# Editing a minibinder against an Acidocella aminolytica protein

The target is a surface antigen domain-containing protein from Acidocella aminolytica, possibly a single domain of it.

Target sequence: MSGIPTGVMTSGDWSAFQAAAQKLLGEMPSTLGQHQDWKGPSGASGTLTIERIYEKDDMPCRTLGSVFNTKTNPGTYQYKLNMCRDSKGEWKILS

Starting binder: QKFFKLDLKKSELKKYVSSWNLFFLVFLIDQVRKMPSEGKTKKTIKKFLREQLKDMGFKDPKKIEKIVDLLVEELEEEEGFEIKED

Folding the sequences together gives this model.
């Protein structure tokens, strides 16, 4: 046990999550229901799923469903993330 | 299920962090939301938050303390009560 409190993600886990999101968003063409699993070095894991494909302000946008599993709280943290690709090609979380 | 919604009344955080880091802060609040009802003190919660921010690579102590204070204020507003001091 690393000394990181149970139920939290480490920076390595966050990096794994972000990489999975970038991989999923970078796969073309985007397809509803397409998903990407990830597993972090400290035991956190999750699944990202494309739940909506749309445009806003002429930017390509996606809604990603995200389920986070921590060691003591599997499936407890579920979020929907709205993301759009800006003019520089970078995907940003809007809200 | 929750939509990610950064509903921080203090917009200063947007000046200092990426959209990814803002989501990290929302997730961090969700992880600590039960600590007051488990009897954890404000001192203990702040110590935990500092450690998480340092682990994520935040290095400026003044910035860390600002973020920690804002997160605890948000937690107290959401819970509707003052978290006990140590």
């Amino acid at each position: 046990m690393s000394g990181i409190p149970t139920g939290v993600m480490t920076s390595g886990d966050w990096s794994a999550f972000q990489a999975a999101a970038q991989k999923l968003l970078g796969e073309m063409p985007s397809t509803l229901g397409q998903h990407q699993d990830w597993k972090g070095p400290s035991g956190a894991s999750g699944t990202l799923t494309i739940e909506r494909i749309y445009e806003k302000d002429d930017m390509p946008c996606r809604t990603l469903g995200s389920v986070f599993n921590t060691k003591t709280n599997p499936g407890t943290y579920q979020y929907k993330l709205n993301m759009c690709r800006d003019s520089k090609g970078e995907w940003k979380i809007l809200s | 299920q929750k939509f990610f919604k950064l509903d921080l009344k203090k917009s200063e955080l947007k000046k200092y962090v990426s959209s990814w880091n803002l989501f990290f802060l929302v997730f961090l609040i969700d992880q600590v939301r039960k600590m007051p009802s488990e009897g954890k003190t404000k001192k203990t919660i702040k110590k935990f938050l500092r450690e998480q921010l340092k682990d994520m690579g935040f290095k400026d102590p003044k910035k860390i303390e600002k973020i920690v204070d804002l997160l605890v204020e948000e937690l107290e507003e959401e819970e509707g009560f003052e978290i006990k001091e140590d």

All structures here are computed, so every effect on binding is a prediction and not a measurement.

## K2N + D30E

Problem: What does K2N + D30E do to the starting binder?

Solution: The candidate is predicted to bind worse and is dropped. Originally, binder K2 makes backbone hydrogen bonds with target Q78 and K80, while binder D30 touches target Y77 and hydrogen-bonds to Y79. The candidate has no reliable pose. Glutamate's extra length may spoil the bond to Y79, but either edit could be responsible.

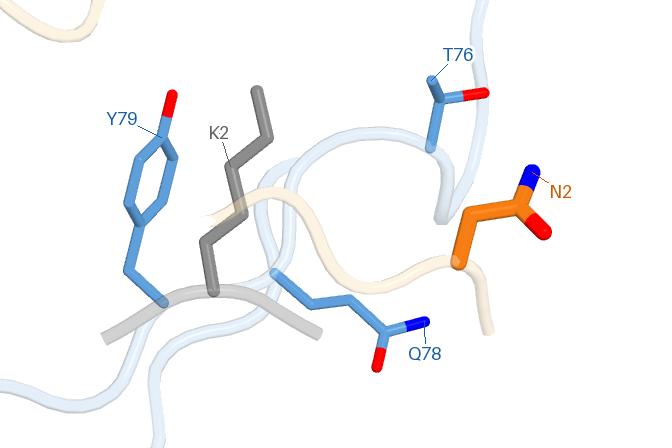
K2N overlaid on the earlier pose near target T76, Q78 and Y79, with the old side chain gray, the new one orange and target residues blue. Each close-up shows one of several predicted models, with close polar atoms joined by dashes; the text follows the consensus of the predictions, so the two can differ.

## F24P + M56E

Problem: How does F24P + M56E, in the binder's second and third helices, fare?

Solution: The modelled interaction gets much weaker, and the pair is discarded. Binder F24 and M56 both lay against target W14; now the binder's placement is uncertain. Proline may disrupt the helix, and glutamate brings charge beside an aromatic ring, but their effects cannot be separated.

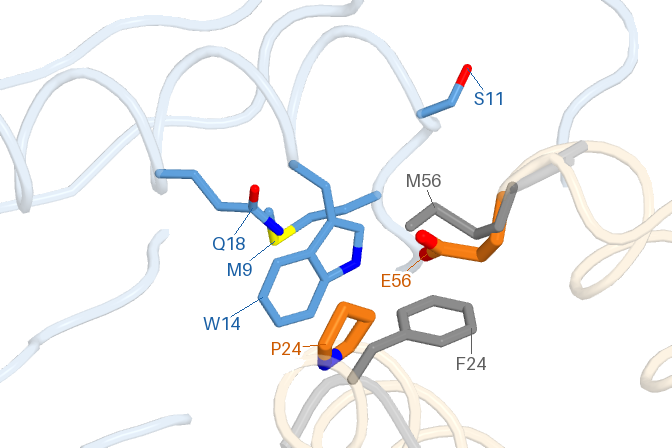
F24P + M56E overlaid on the earlier pose near target M9, S11, W14 and Q18.

## F27T + D55N

Problem: What follows from F27T + D55N?

Solution: This pair is expected to reduce affinity and is not kept. Binder F27 nestled among target M9, W14, F68, Y77 and Y79, and binder D55 hydrogen-bonded to target S11. No dependable pose emerges. A small, polar threonine probably fills that hydrophobic pocket poorly, though D55N may contribute.

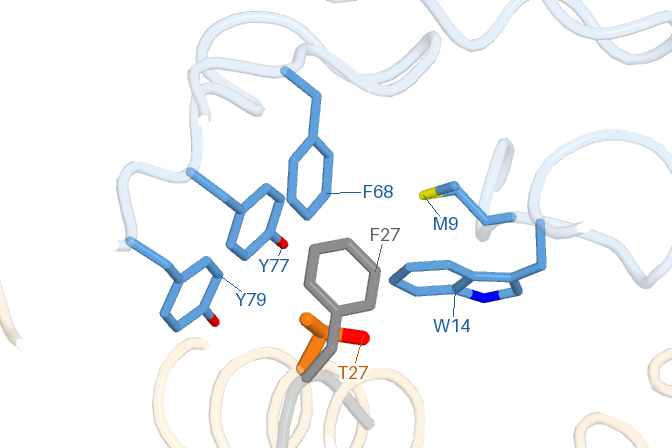
F27T beside target M9, W14, F68, Y77 and Y79.

## M56Q

Problem: What does M56Q do by itself?

Solution: It is expected to hurt, so the starting binder stays. Methionine rested against target S11 and W14. With the more polar glutamine, the model settles on no clear pose, leaving no new contacts to explain the result.

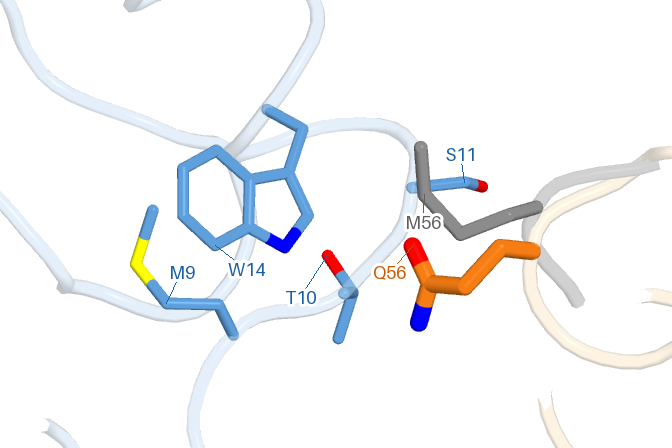
M56Q near target M9, T10, S11 and W14.

## F23Y

Problem: How does F23Y, adding a hydroxyl in the second helix, affect the design?

Solution: The candidate is predicted to bind worse and is set aside. Like phenylalanine, tyrosine meets target W14, F17, F68, Y79 and L81, but it loses I93. Despite some new packing elsewhere, hydrogen bonds from binder F4 to target K80 and binder S19 to target I93 disappear. The hydroxyl may fit badly in this largely nonpolar patch.

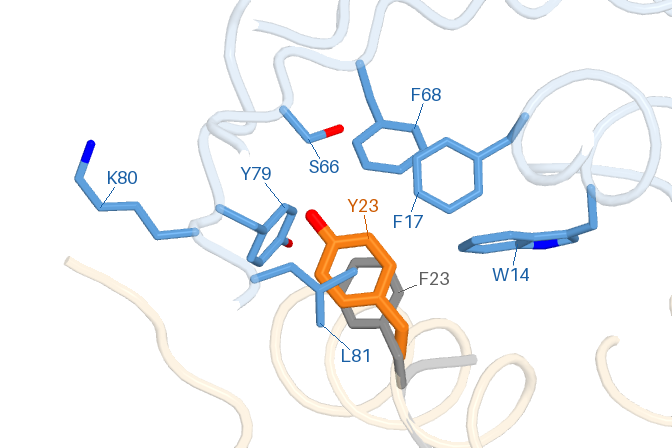
F23Y among target W14, F17, F68, Y79 and L81.

## F24Q

Problem: What happens when F24Q replaces a ring with an amide?

Solution: The edit is expected to enhance affinity, making this the best design so far. Glutamine lies against target W14, as phenylalanine did. Binder D55 now bonds to target S11 backbone to backbone, while binder F48 loses target V8 and binder M56 loses S11. These contacts do not clearly explain the gain; perhaps position 24 is exposed enough to favor a polar group.

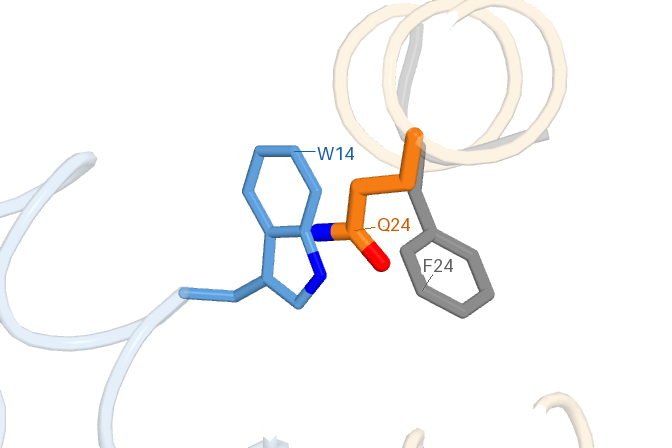
F24Q next to target W14.

## F27I

Problem: How does F27I compare with the best design so far, which carries F24Q?

Solution: The modelled interaction weakens, so F27 stays. Isoleucine retains target W14, F68 and Y79 but misses M9 and Y77. Hydrogen bonds from binder K2 to target K80 and binder W20 to target W91 also go. Hydrophobicity alone seems insufficient without the ring's reach.

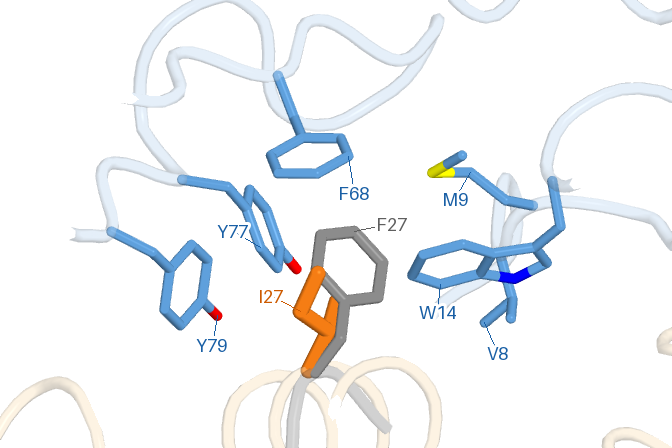
F27I among target V8, M9, W14, F68, Y77 and Y79.

## F27Y

Problem: What about F27Y at the same position?

Solution: Predicted binding is about the same, and the edit is not adopted. Tyrosine preserves the contacts with target M9, W14, F68, Y77 and Y79. This pocket apparently welcomes an aromatic ring and tolerates a hydroxyl.

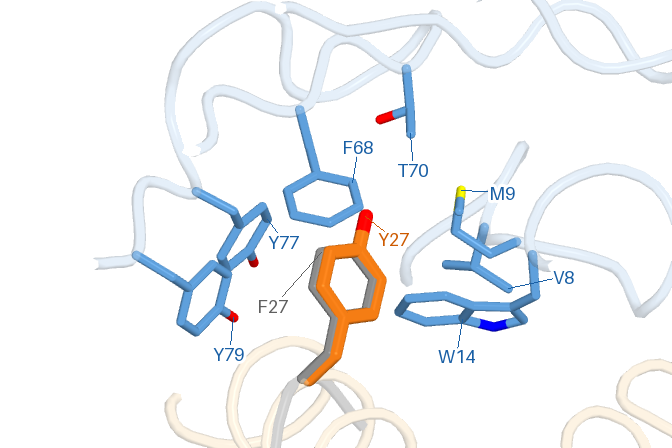
F27Y with target M9, W14, F68, T70, Y77 and Y79.

## K2D

Problem: What comes of reversing a charge in the binder's first strand with K2D?

Solution: Expected affinity hardly changes, and K2 remains. Lysine touched target Y79 and made backbone bonds with Q78 and K80. Aspartate holds no lasting contact, and binder F3 leaves target K80 too. This suggests that the strand pairing at position 2 is dispensable.

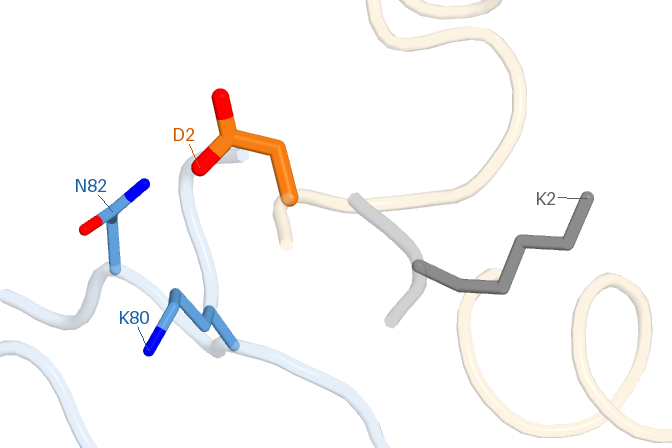
K2D near target K80 and N82, with the old binder overlaid on the new pose.

## F23V + F48Y

Problem: What is the effect of F23V + F48Y?

Solution: The candidate is predicted to bind about as well and is not kept. Valine retains target W14, F17 and L81 but loses F68, Y79 and I93; binder Y48 keeps target I4 but loses P5. The pose shifts, breaking binder K2's backbone bonds and bringing binder S19, W20 and V26 against target K92, Q22 and Y79, respectively. Those new contacts may offset the losses.

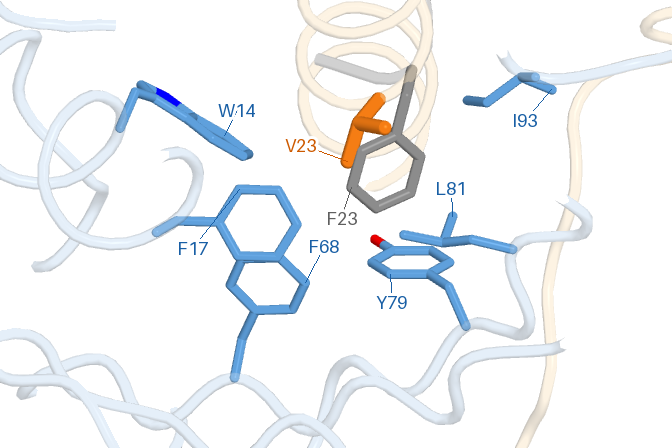
F23V with target W14, F17, F68, Y79, L81 and I93.

## D30I

Problem: How does the binder respond to D30I in its second helix?

Solution: The edit is expected to reduce affinity sharply and is rejected. Aspartate sat against target Y77 and Y79 and hydrogen-bonded to the latter. Isoleucine's side chain cannot make that bond, and no trustworthy pose is found. Since D30E was also in a weaker candidate, both polarity and length may matter.

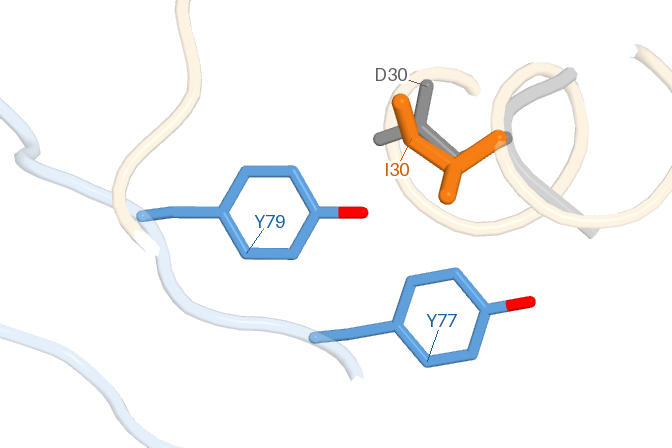
D30I overlaid on the earlier pose beside target Y77 and Y79.

## F3I + F4T

Problem: What happens when F3I + F4T removes two rings from the first strand?

Solution: The modelled interaction holds roughly level, so neither edit is carried forward. Binder I3 touches target K80 as F3 did, while position 4 trades target S95 for Y79. Binder K2 loses its backbone bond to target K80. Neither ring appears essential.

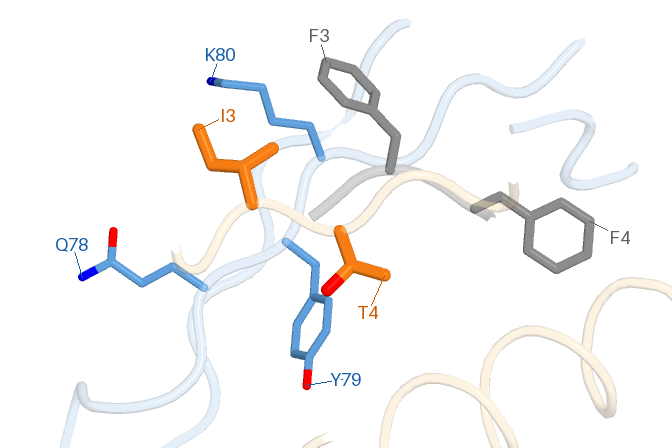
F3I + F4T near target Q78, Y79 and K80, with the old binder overlaid on the new pose.

## W20T

Problem: What does W20T, a much smaller side chain in the second helix, do?

Solution: The candidate is predicted to bind far worse, and W20 stays. Tryptophan covered target F17, Q18, A21, M83 and I93 and hydrogen-bonded to the backbone of W91. With threonine, the pose is unresolved. The broad indole ring and its NH donor probably form an anchor that threonine is too short to replace.

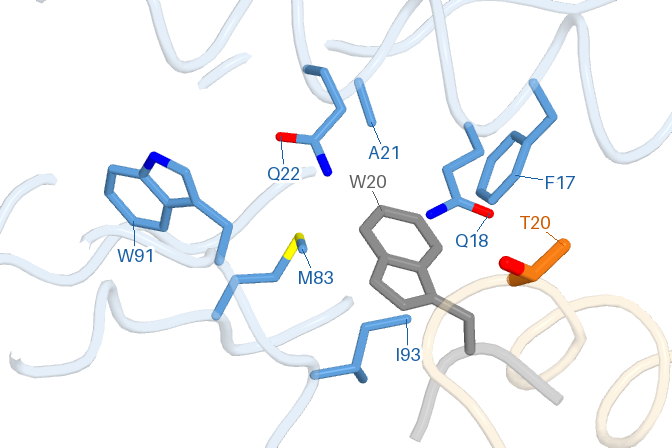
W20T overlaid on the earlier pose near target F17, Q18, A21, M83, W91 and I93.

## F4L + Q24I

Problem: How does F4L + Q24I fare?

Solution: The pair is expected to hurt and is dropped. Binder F4 rested on target S95, whereas leucine only grazes K80 and S95. Binder I24 still meets target W14, but binder W20 loses its bond to target W91. A polar preference at position 24 would fit this result, although F4L could also be the cause.

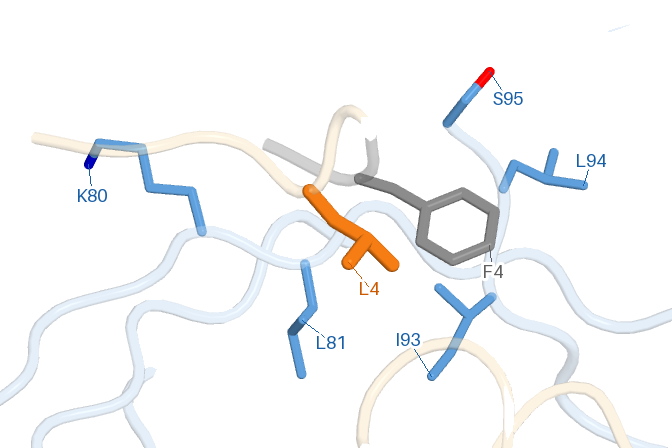
F4L near target K80, L81, I93 and S95.

## K2N + M35F

Problem: What results from combining K2N + M35F?

Solution: The modelled interaction gets stronger, and this becomes the best design so far. Binder N2 merely brushes target Q78, giving up lysine's backbone bonds, and binder F4 leaves target S95. In a binder loop, F35 lies on target P5, where methionine touched I4. Aromatic rings often stack well on proline, a plausible source of the gain, but neither edit is tested alone.

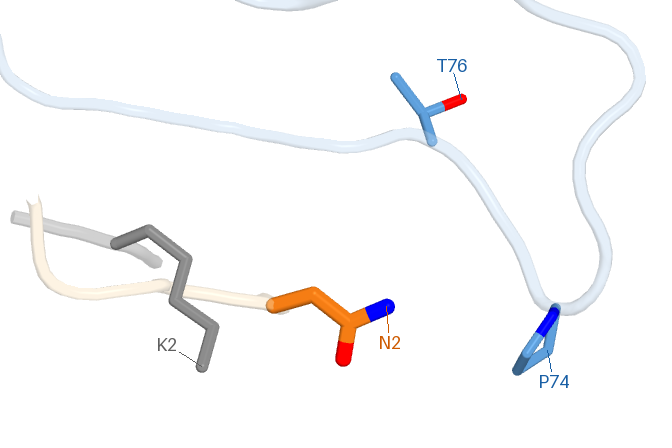
K2N near target P74 and T76, with the old binder overlaid on the new pose.

## Q52N + M56Q

Problem: With F24Q, K2N and M35F in place, what does Q52N + M56Q do?

Solution: The candidate is predicted to bind better and takes over as the best design so far. The shorter binder N52 skims target G7 and V8 but no longer M9. Binder Q56 settles against target W14, which methionine only brushed here. Binder Q31 gains a hydrogen bond, and binder K34 a contact, with target Y77. M56Q alone was unfavorable in the starting binder, so its effect may depend on the other edits, or Q52N may supply the gain.

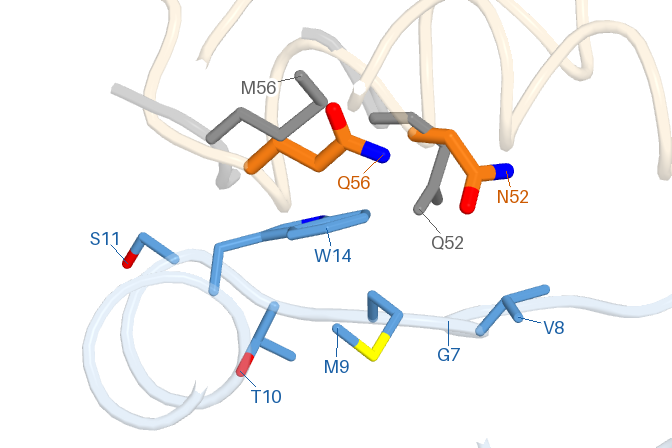
Q52N + M56Q near target G7, V8, M9, S11 and W14.

## F27V + K34R

Problem: How does F27V + K34R change the updated binder?

Solution: It is expected to reduce affinity and is not retained. Valine keeps target W14, F68, Y77 and Y79 but loses V8 and M9, and binder F23 loses target F68. Arginine stays against target Y77 and adds hydrogen bonds to the backbone of P74 and T76. As with F27I, an underfilled pocket is the likely cost, though K34R's share is unknown.

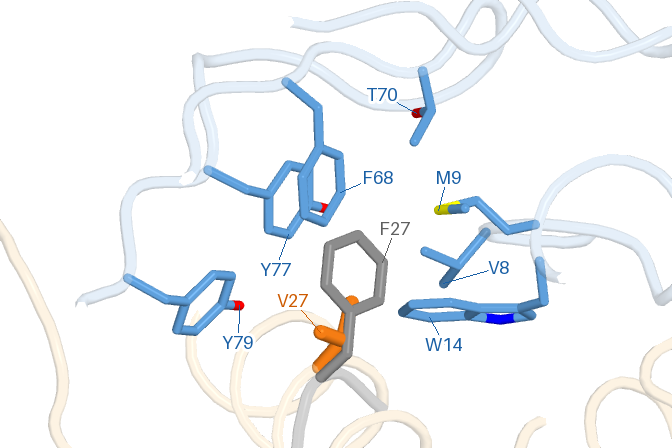
F27V among target V8, M9, W14, F68, Y77 and Y79.

## K10L + Q56M

Problem: What is the outcome of K10L + Q56M, which restores methionine at position 56?

Solution: The modelled interaction gets weaker, so both edits are discarded. Binder position 10 has no persistent target contact either way. Methionine only glances off target M9, S11 and W14, where glutamine sat against W14. Binder F4 also loses target Y79, and binder L6 loses target I93 and S95. Glutamine may suit this background better, but K10L could be acting indirectly.

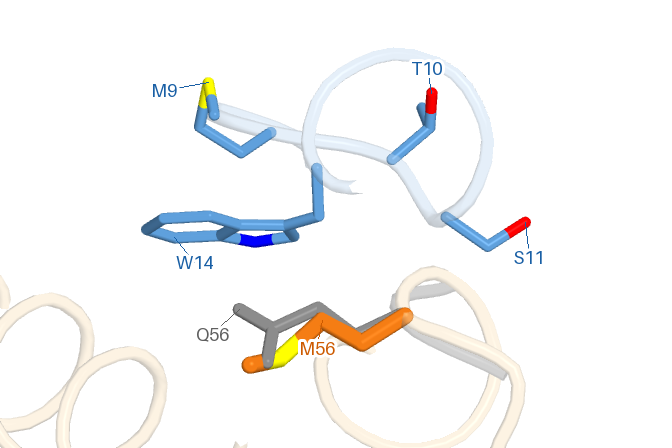
Q56M near target M9, T10, S11 and W14.

## What this target wants from a binder

The best design overall carries K2N + F24Q + M35F + Q52N + M56Q. It is predicted to bind far better than the starting binder, with a confidently modelled interface.

Final binder: QNFFKLDLKKSELKKYVSSWNLFQLVFLIDQVRKFPSEGKTKKTIKKFLRENLKDQGFKDPKKIEKIVDLLVEELEEEEGFEIKED

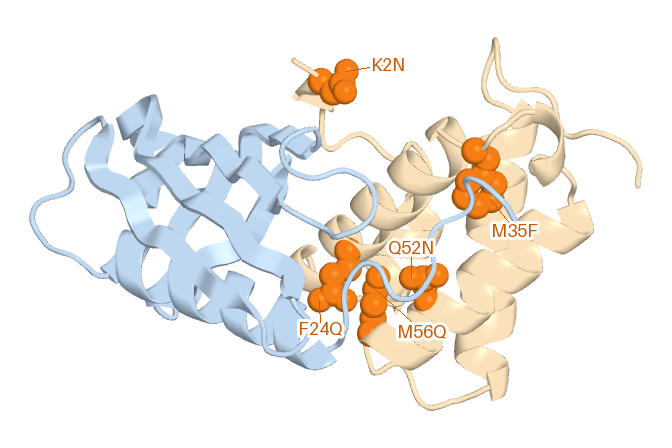
The final complex, with the target pale blue, the binder pale orange and side chains that differ from the start as orange spheres.

The binder's second helix carries the interface. The predictions favor tryptophan at 20, covering target F17, A21, M83 and I93 and bonding to the W91 backbone. They favor phenylalanine or tyrosine at 27, spanning target M9, W14, F68, Y77 and Y79, and aspartate at 30, bonded to target Y79. Position 23 suits a nonpolar side chain: phenylalanine is retained, and valine is tolerated alongside F48Y in a shifted pose.

Around that core, the predictions favor glutamine at binder position 24, beside target W14. Binder F35, on target I4 and P5, is supported only together with K2N, and Q56, on target W14, only in the later background with N52. Binder positions 2 to 4 appear more forgiving.

The predictions argue against shrinking binder W20 or F27, adding a hydroxyl at 23 and making position 30 hydrophobic. Proline at 24 and glutamate at 30 or 56 are also suspect, though each appears only alongside another edit.